# A three-helix minibinder against a Nostocales helix-turn-helix protein

Target sequence: MPNPHSPRELTSQQLQRLRAYIYVDPPLDHYQFLSKWNISRELTAQICRCDLRTINAWFAHGGIHRSPQEYYLWHLSFADIILERFDELPDFLQLLLSPVDDF

Starting binder sequence: SKMEEIIKGFKLAAFMLELYLENSREAKRLENSEEAGDEKTQERIEELKGQMATLLMEMQELMEKMGGEMEDFLQHIAEVLLKN

The two are predicted to dock like this:
């Protein structure tokens, strides 16, 4: 039997959004992410796979302050989508996110 | 640079997923609507799901191009956030 949901061309509007989004800043910054999910800096460092000192520098004042690199902010933004919309994710992504725990 | 390509990959994946989710929600809305039995509504649902299939193919191709970086990240956040 043929697959009833054969791939189809994306619309011009969908393609325009994909092209334009390449140049857009991450939708969430580090303040917004930690506040929204009520998570610690320690857990944030684990998500980003970086040293806690790196995260602490994002919140520091004065000469030790460092702005988050865009790479880390996109990690947080992607994690935000996953956490908020998990039940709507395509099946293959839900399977990847389901840890293989022993029984 | 390699870092720039990784950033672009996560950006693109996020937007492909957003478009996928928009289509999924609209298809579900139509499936649950009073017009669900209408032939034009079913054609629209099929169109939305066809575009979802295209986005899934593009996301999988992107994940392959990224050399496993996205899979590693997803498995890591599952371990950190969903397991804890």
């Amino acid at each position: 039997m043929p697959n009833p949901h054969s791939p189809r061309e994306l619309t011009s509007q969908q393609l325009q959004r994909l092209r334009a989004y390449i140049y857009v800043d991450p939708p969430l910054d580090h303040y917004q992410f930690l506040s929204k999910w009520n998570i610690s800096r320690e857990l944030t460092a684990q998500i980003c796979r970086c040293d806690l000192r790196t995260i602490n520098a994002w919140f520091a004042h004065g000469g030790i302050h460092r702005s988050p690199q865009e790479y880390y902010l996109w990690h947080l933004s992607f994690a935000d989508i996953i956490l908020e919309r998990f039940d709507e994710l395509p099946d293959f992504l839900q399977l990847l996110l389901s840890p293989v725990d022993d029984f | 640079s390699k870092m720039e390509e990784i950033i672009k990959g996560f950006k693109l994946a996020a937007f492909m997923l957003e478009l996928y989710l928009e289509n999924s929600r609209e298809a579900k809305r139509l499936e649950n609507s009073e017009e669900a039995g209408d032939e034009k509504t079913q054609e629209r649902i099929e169109e939305l799901k066809g575009q979802m299939a295209t986005l899934l193919m593009e996301m999988q191709e992107l994940m392959e191009k990224m050399g496993g970086e996205m899979e590693d990240f997803l498995q890591h956040i599952a371990e950190v956030l969903l397991k804890n």

The target is a helix-turn-helix domain-containing protein from Nostocales, or possibly one domain of it. Helix 1 of the 84-residue binder lies across target Tyr21, Tyr71, Trp74, Phe78 and Pro90. Helix 2 follows the target's N-terminal loop and reaches its Phe92, while helix 3 meets target Ile47, Phe78, Ile82 and Leu96.

Nothing here is measured: the structures and the effects of mutation are all computational predictions. Each mutant carries one mutation in the binder and is compared with the template, the best design up to that point.

## 1. Met70 to Tyr

Changing Met70 to Tyr, in helix 3, leaves predicted affinity about the same. Either side chain rests against target Phe78, and the aromatic ring brings no evident advantage over the flexible thioether. Although nearby contacts rearrange, including a new salt bridge from binder Glu69 to target Arg49, the starting design remains the template.

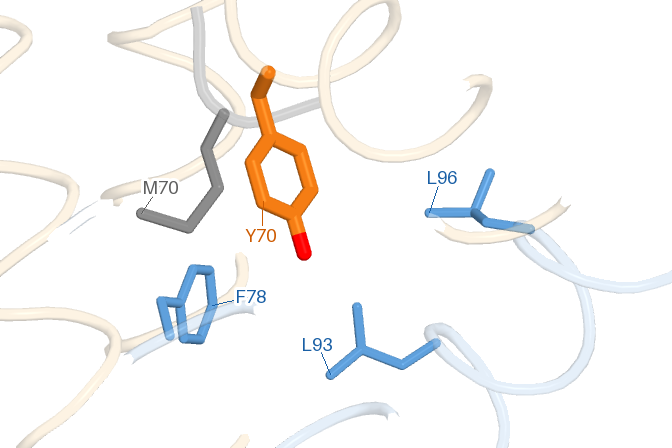
Met70 to Tyr, with the old side chain in gray, the new one in orange, and target Phe78, Leu93 and Leu96 in blue. In every panel, a dashed line is a polar contact in that particular model; only those that persist from model to model count as bonds in the text.

## 2. Leu74 to Lys

The Leu74 to Lys mutant is predicted to bind far more weakly. Leucine at this helix 3 position lies against target Phe78. The mutant cannot be placed reliably on the target, so its contacts are unknown, but a likely cause is the cost of stripping water from a charged amine in nonpolar surroundings. Leu74 stays.

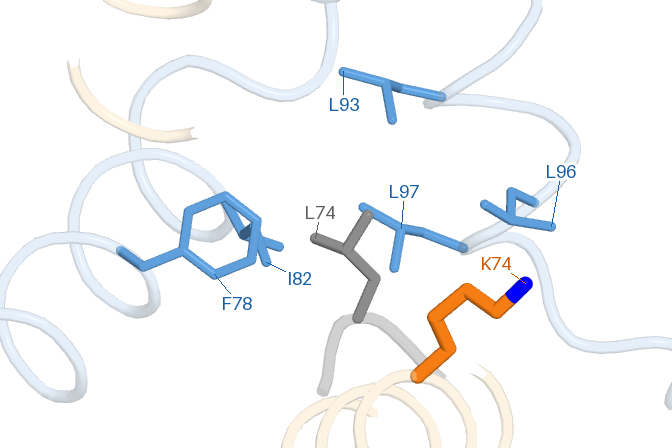
Leu74 to Lys among target Phe78, Ile82, Leu93, Leu96 and Leu97.

## 3. Met3 to Val

Met3 to Val, near the start of helix 1, makes little difference to predicted binding. The shorter, branched valine still reaches target Tyr71, which suggests that this contact does not need the length of methionine. The template is unchanged.

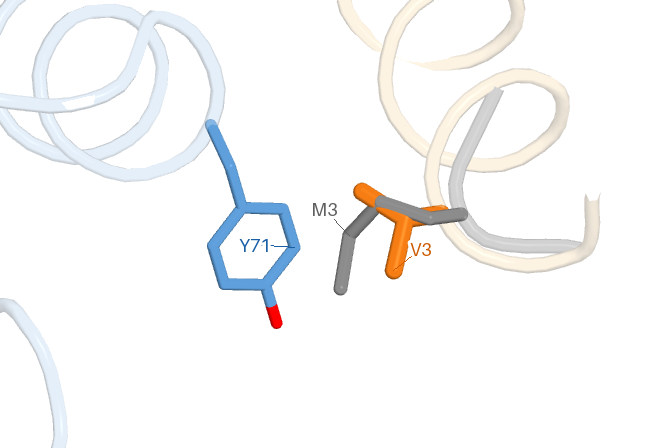
Met3 to Val beside target Tyr71.

## 4. Tyr20 to Thr

With Tyr20 to Thr, in helix 1, predicted affinity is much lower. Both residues touch target Pro90, but the mutant sits differently, and binder Leu17 loses its hold on target Leu89 and Pro90. An aromatic ring offers proline a broad face that threonine lacks, so tyrosine may steady the helix against this target loop. It is retained.

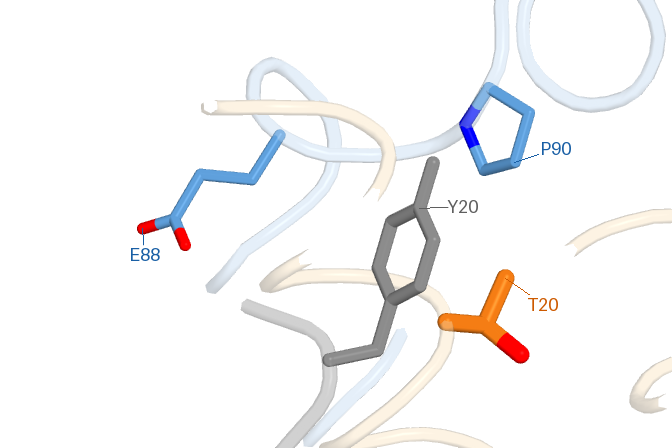
Tyr20 to Thr with target Glu88 and Pro90.

## 5. Leu17 to Tyr

A binder carrying Leu17 to Tyr is predicted to bind much more weakly. In the template, this helix 1 leucine nestles among target Ile81, Leu89 and Pro90; for the mutant, no dependable binding arrangement emerges. The longer, rigid ring and its hydroxyl plausibly fail to fit a space suited to an aliphatic side chain. The mutation is dropped.

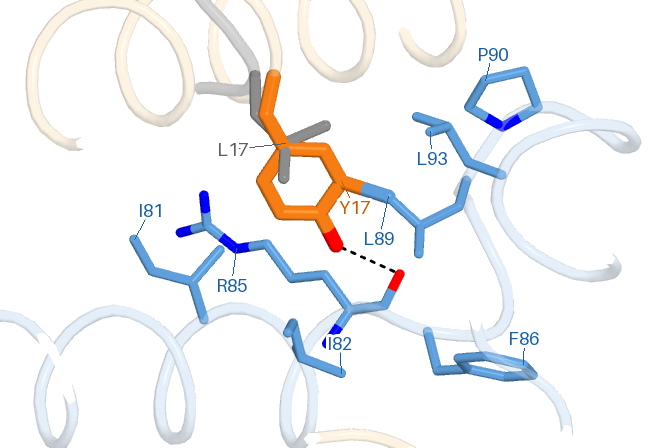
Leu17 to Tyr amid target residues including Ile81, Leu89 and Pro90.

## 6. Ala13 to Phe

The Ala13 to Phe mutant is predicted to bind far more tightly. Alanine offers only a methyl group from helix 1 to target Phe78, whereas phenylalanine keeps that contact and extends to target Leu93. Elsewhere, binder Phe10 meets target Trp74, and helix 2 gives up contacts with target His5 and Pro7. The gain probably comes from filling hydrophobic space that alanine leaves empty. This mutant becomes the template.

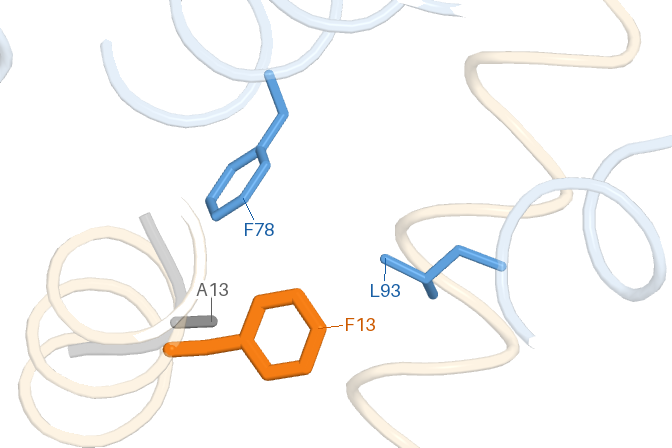
Ala13 to Phe next to target Phe78 and Leu93.

## 7. Glu22 to Pro

Predicted affinity holds roughly level with Glu22 to Pro, in helix 1. The glutamate's salt bridge to target Arg17 disappears, and proline makes no lasting contact in its place. The ion pair appears to contribute little, though the contacts do not explain why a residue that usually disrupts helices is tolerated. The template keeps Glu22.

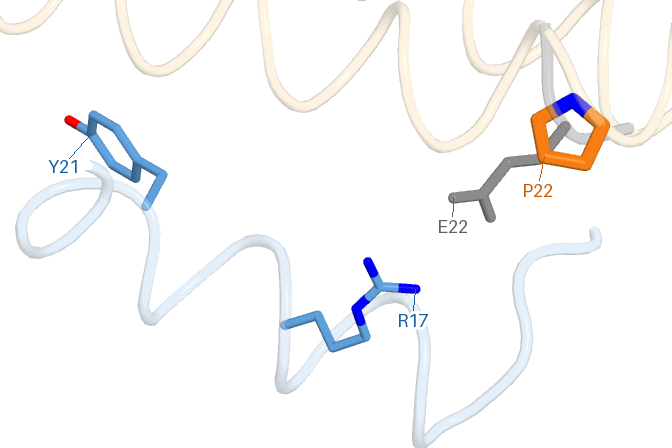
Glu22 to Pro near target Arg17 and Tyr21.

## 8. Glu71 to Gly

Glu71 to Gly, in helix 3, has no clear effect on predicted affinity. Glutamate leans on target Leu96, which glycine only grazes. This contact between a charged side chain and a nonpolar one seems dispensable, but removing it brings no benefit, and the template stands.

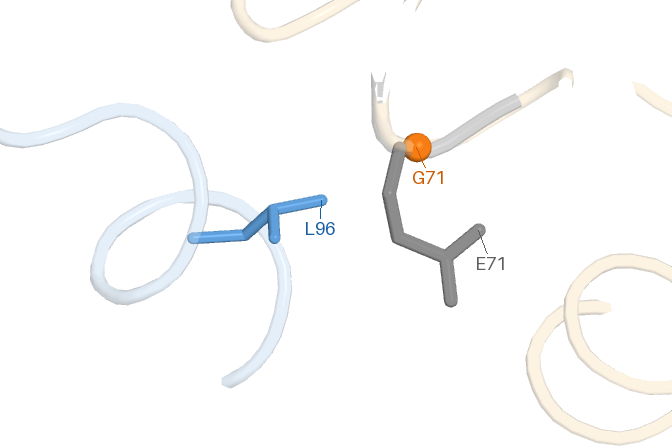
Glu71 to Gly alongside target Leu96.

## 9. Val80 to Trp

Mutating Val80 to Trp lowers predicted affinity. Valine, late in helix 3, sits against target Gln46 and Ile47. Tryptophan instead reaches target Trp37, Ile39, Leu43 and Leu83, and the binder shifts, with its Phe10 leaving target Tyr71 and Trp74. The bulky indole apparently finds room at the expense of the fit along helix 1, so valine is kept.

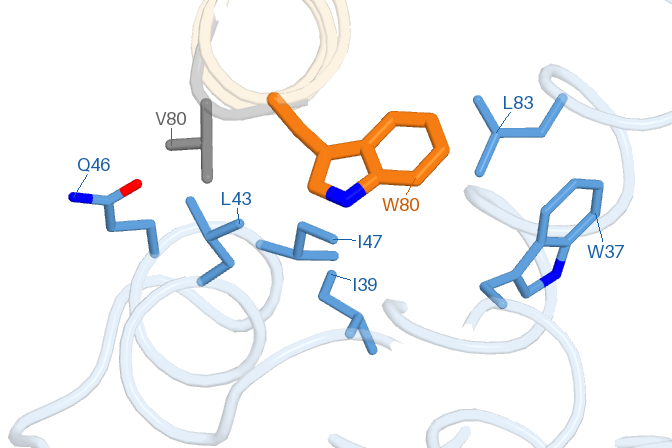
Val80 to Trp with target Trp37, Ile39, Leu43, Gln46, Ile47 and Leu83.

## 10. Gln75 to Asp

With Gln75 to Asp, in helix 3, the design is predicted to bind more weakly. Glutamine lies against target Leu96 and hydrogen-bonds to its backbone, while the shorter aspartate scarcely reaches it. Lost packing, a negative charge beside a nonpolar residue, or aspartate's poor helix propensity could be responsible. Gln75 remains.

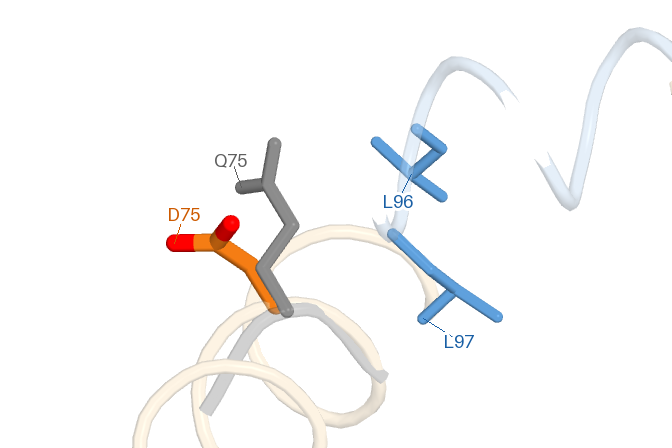
Gln75 to Asp beside target Leu96 and Leu97.

## 11. Asp72 to Glu

The Asp72 to Glu mutant is predicted to bind about as tightly as the template. At this helix 3 position, a backbone hydrogen bond with target Arg49 gives way to a salt bridge with the same residue. The exchange of polar interactions seems an even one, and it is not carried forward.

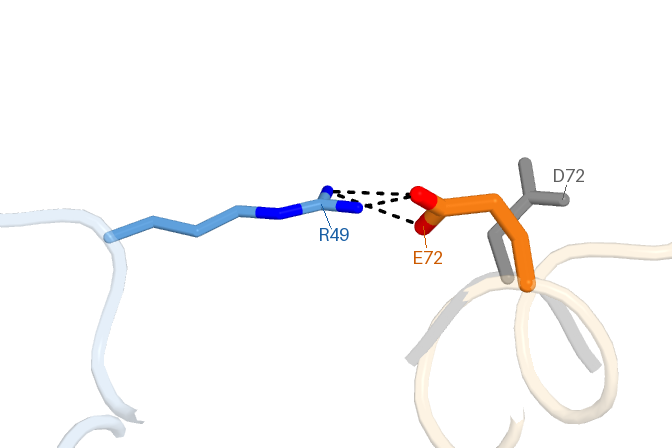
Asp72 to Glu near target Arg49.

## 12. Phe15 to Val

For Phe15 to Val, in helix 1, predicted affinity is higher. Phenylalanine contacts target Arg17, Leu18 and Tyr21; valine, though smaller, keeps these and adds target Val24. Binder Lys8 also meets target Ile22, and helix 2 regains target His5, although binder Ala14 and Leu17 lose some packing. A compact side chain may let the helix settle closer to this surface. The mutant, carrying Phe13 and Val15, becomes the template.

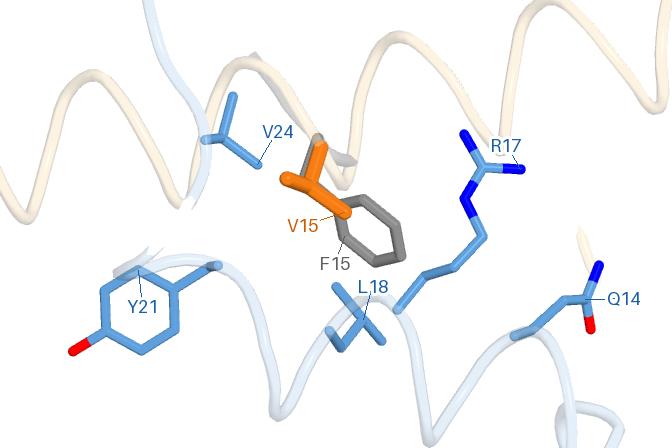
Phe15 to Val among target Gln14, Arg17, Leu18, Tyr21 and Val24.

## 13. Leu56 to Tyr

Leu56 to Tyr, in helix 2, leaves predicted binding much as it is. Tyrosine preserves leucine's contacts with target Pro90 and Phe92 and adds a hydrogen bond to target Asp91. That bond may merely replace ones that both groups make with water. Leucine stays in the template.

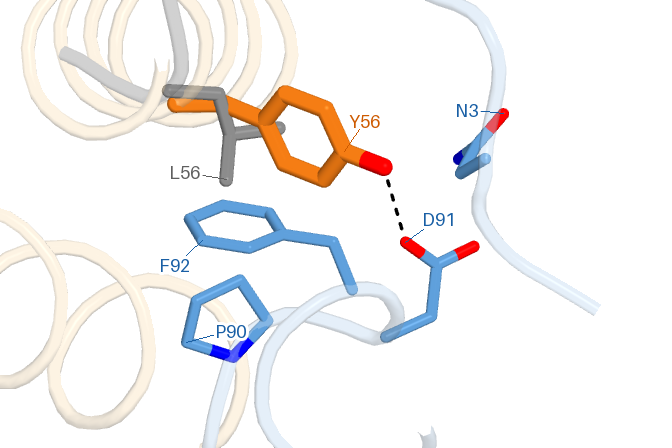
Leu56 to Tyr with target Asn3, Pro90, Asp91 and Phe92.

## 14. Gln75 to Met

Predicted affinity is essentially unchanged by Gln75 to Met. Methionine cannot reproduce the hydrogen bond to the backbone of target Leu96, but it still lies against that residue. Set beside the aspartate mutant, this suggests that a long, uncharged side chain matters more than the hydrogen bond. The template retains glutamine.

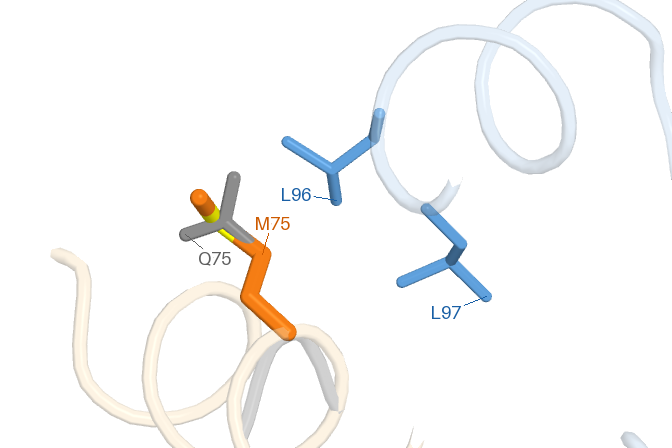
Gln75 to Met beside target Leu96 and Leu97.

## 15. Met57 to Arg

Met57 to Arg, in helix 2, gives a predicted affinity similar to the template's and is not adopted. Both side chains rest on target Pro7. The methylene groups of arginine presumably stand in for methionine while its charged tip stays in water.

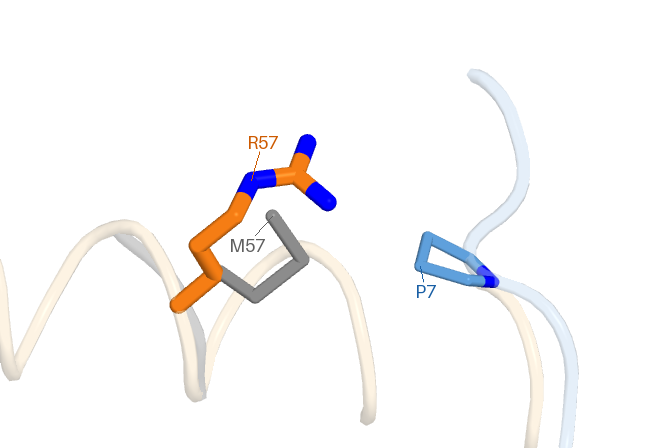
Met57 to Arg next to target Pro7.

## 16. Glu22 to Asp

Shortening Glu22 to Asp makes no appreciable difference to predicted binding. The salt bridge to target Arg17 survives. Since proline fares similarly without it, this position appears to have little influence on the interface. Glu22 again stays.

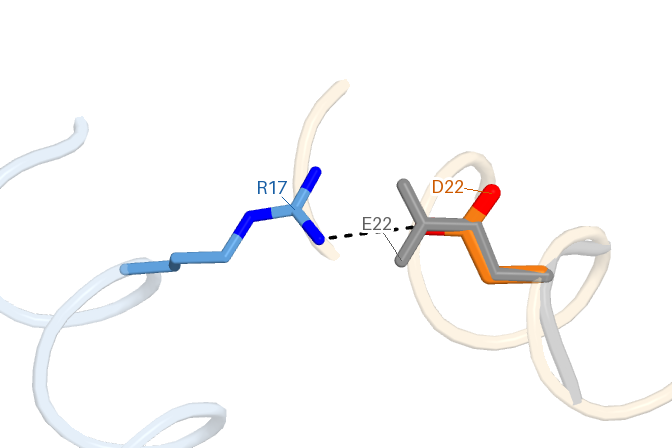
Glu22 to Asp alongside target Arg17.

## 17. Leu82 to Ile

The Leu82 to Ile mutant is on a par with the template in predicted affinity. At the end of helix 3, leucine only brushes target Leu97, while isoleucine settles against target Pro99. This contact is probably too peripheral to matter much, and the mutation is set aside.

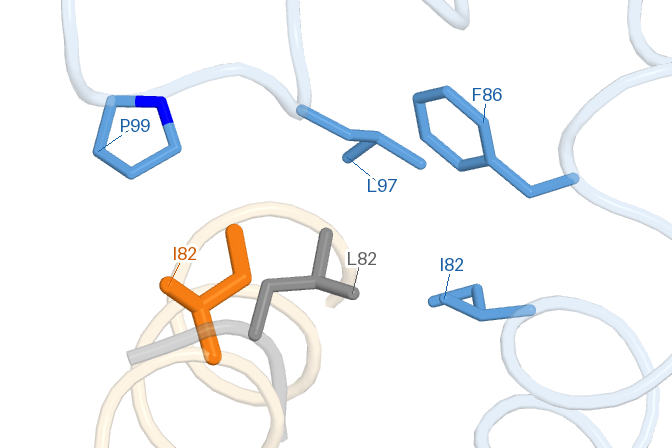
Leu82 to Ile with target Ile82, Phe86, Leu97 and Pro99.

## 18. Phe13 to Ile

With Phe13 to Ile, predicted affinity stays about the same. Isoleucine keeps the contact with target Phe78 but not that with target Leu93, and binder Phe10 and Met70 also close in on Phe78. The advantage over alanine therefore seems to lie in hydrophobic bulk, with neither an aromatic ring nor the Leu93 contact essential. Phe13 remains in the template.

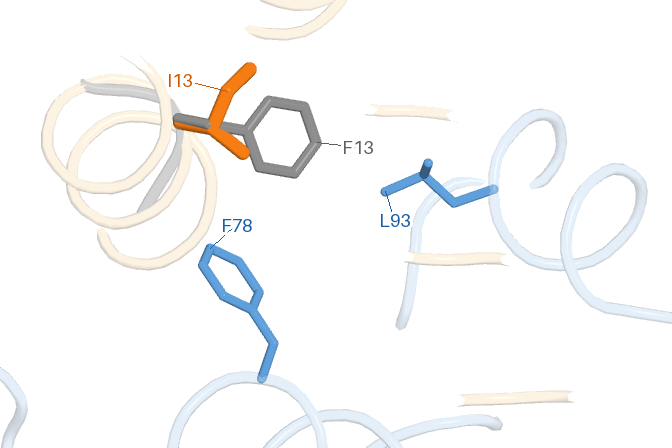
Phe13 to Ile next to target Phe78 and Leu93.

## 19. Leu12 to Lys

Leu12 to Lys, in helix 1, is roughly neutral for predicted binding and leaves the template as it is. Both side chains lie against target Tyr21. Here, unlike at binder position 74, lysine can probably use its hydrocarbon stem while keeping its amine solvated.

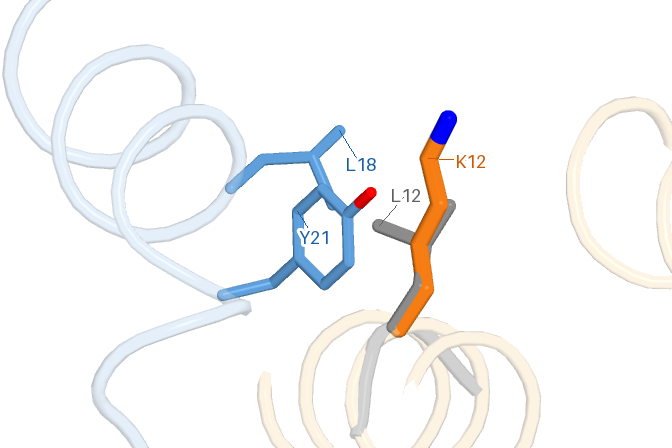
Leu12 to Lys near target Leu18 and Tyr21.

## The final design and what the target favors

The best design is mutant 12, which combines Ala13 to Phe with Phe15 to Val. It is predicted to bind far more tightly than the starting design, and its interface is modelled with confidence.

Final binder sequence: SKMEEIIKGFKLFAVMLELYLENSREAKRLENSEEAGDEKTQERIEELKGQMATLLMEMQELMEKMGGEMEDFLQHIAEVLLKN

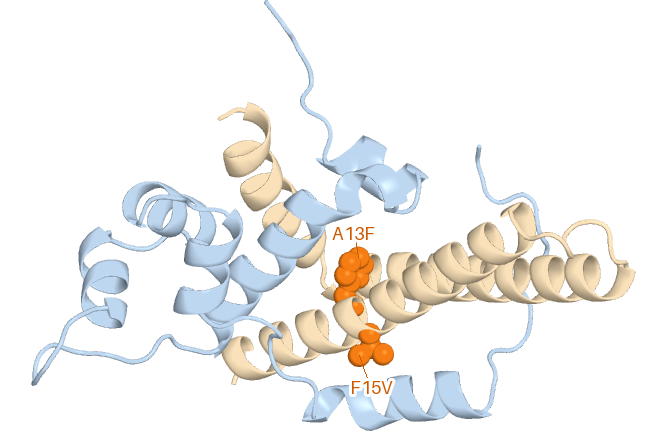
The final complex, with the target in pale blue, the binder in pale orange, and the mutated side chains, Phe13 and Val15, as orange spheres.

The predictions favor a well-filled hydrophobic core around target Phe78, supplied by a bulky Phe or Ile at binder position 13 and by Leu at 74. At the target's Pro90 loop, they favor an aliphatic Leu at binder position 17 and an aromatic Tyr at 20. Compact side chains do better on the flanks: binder Val15 against target Leu18 and Tyr21, and binder Val80 against target Gln46 and Ile47. Binder position 75 suits an uncharged residue long enough to reach target Leu96, such as Gln or Met.

By the same predictions, the choices to avoid in the binder are Lys at 74 and Asp at 75, small residues at 13 and 20, and large aromatics at 15, 17 and 80. Binder positions 3, 12, 22, 56, 57, 70, 71, 72 and 82 tolerate the mutations tried, and the salt bridges and hydrogen bonds added there bring no clear gain. What the predictions favor most is nonpolar side chains sized to the space the target offers.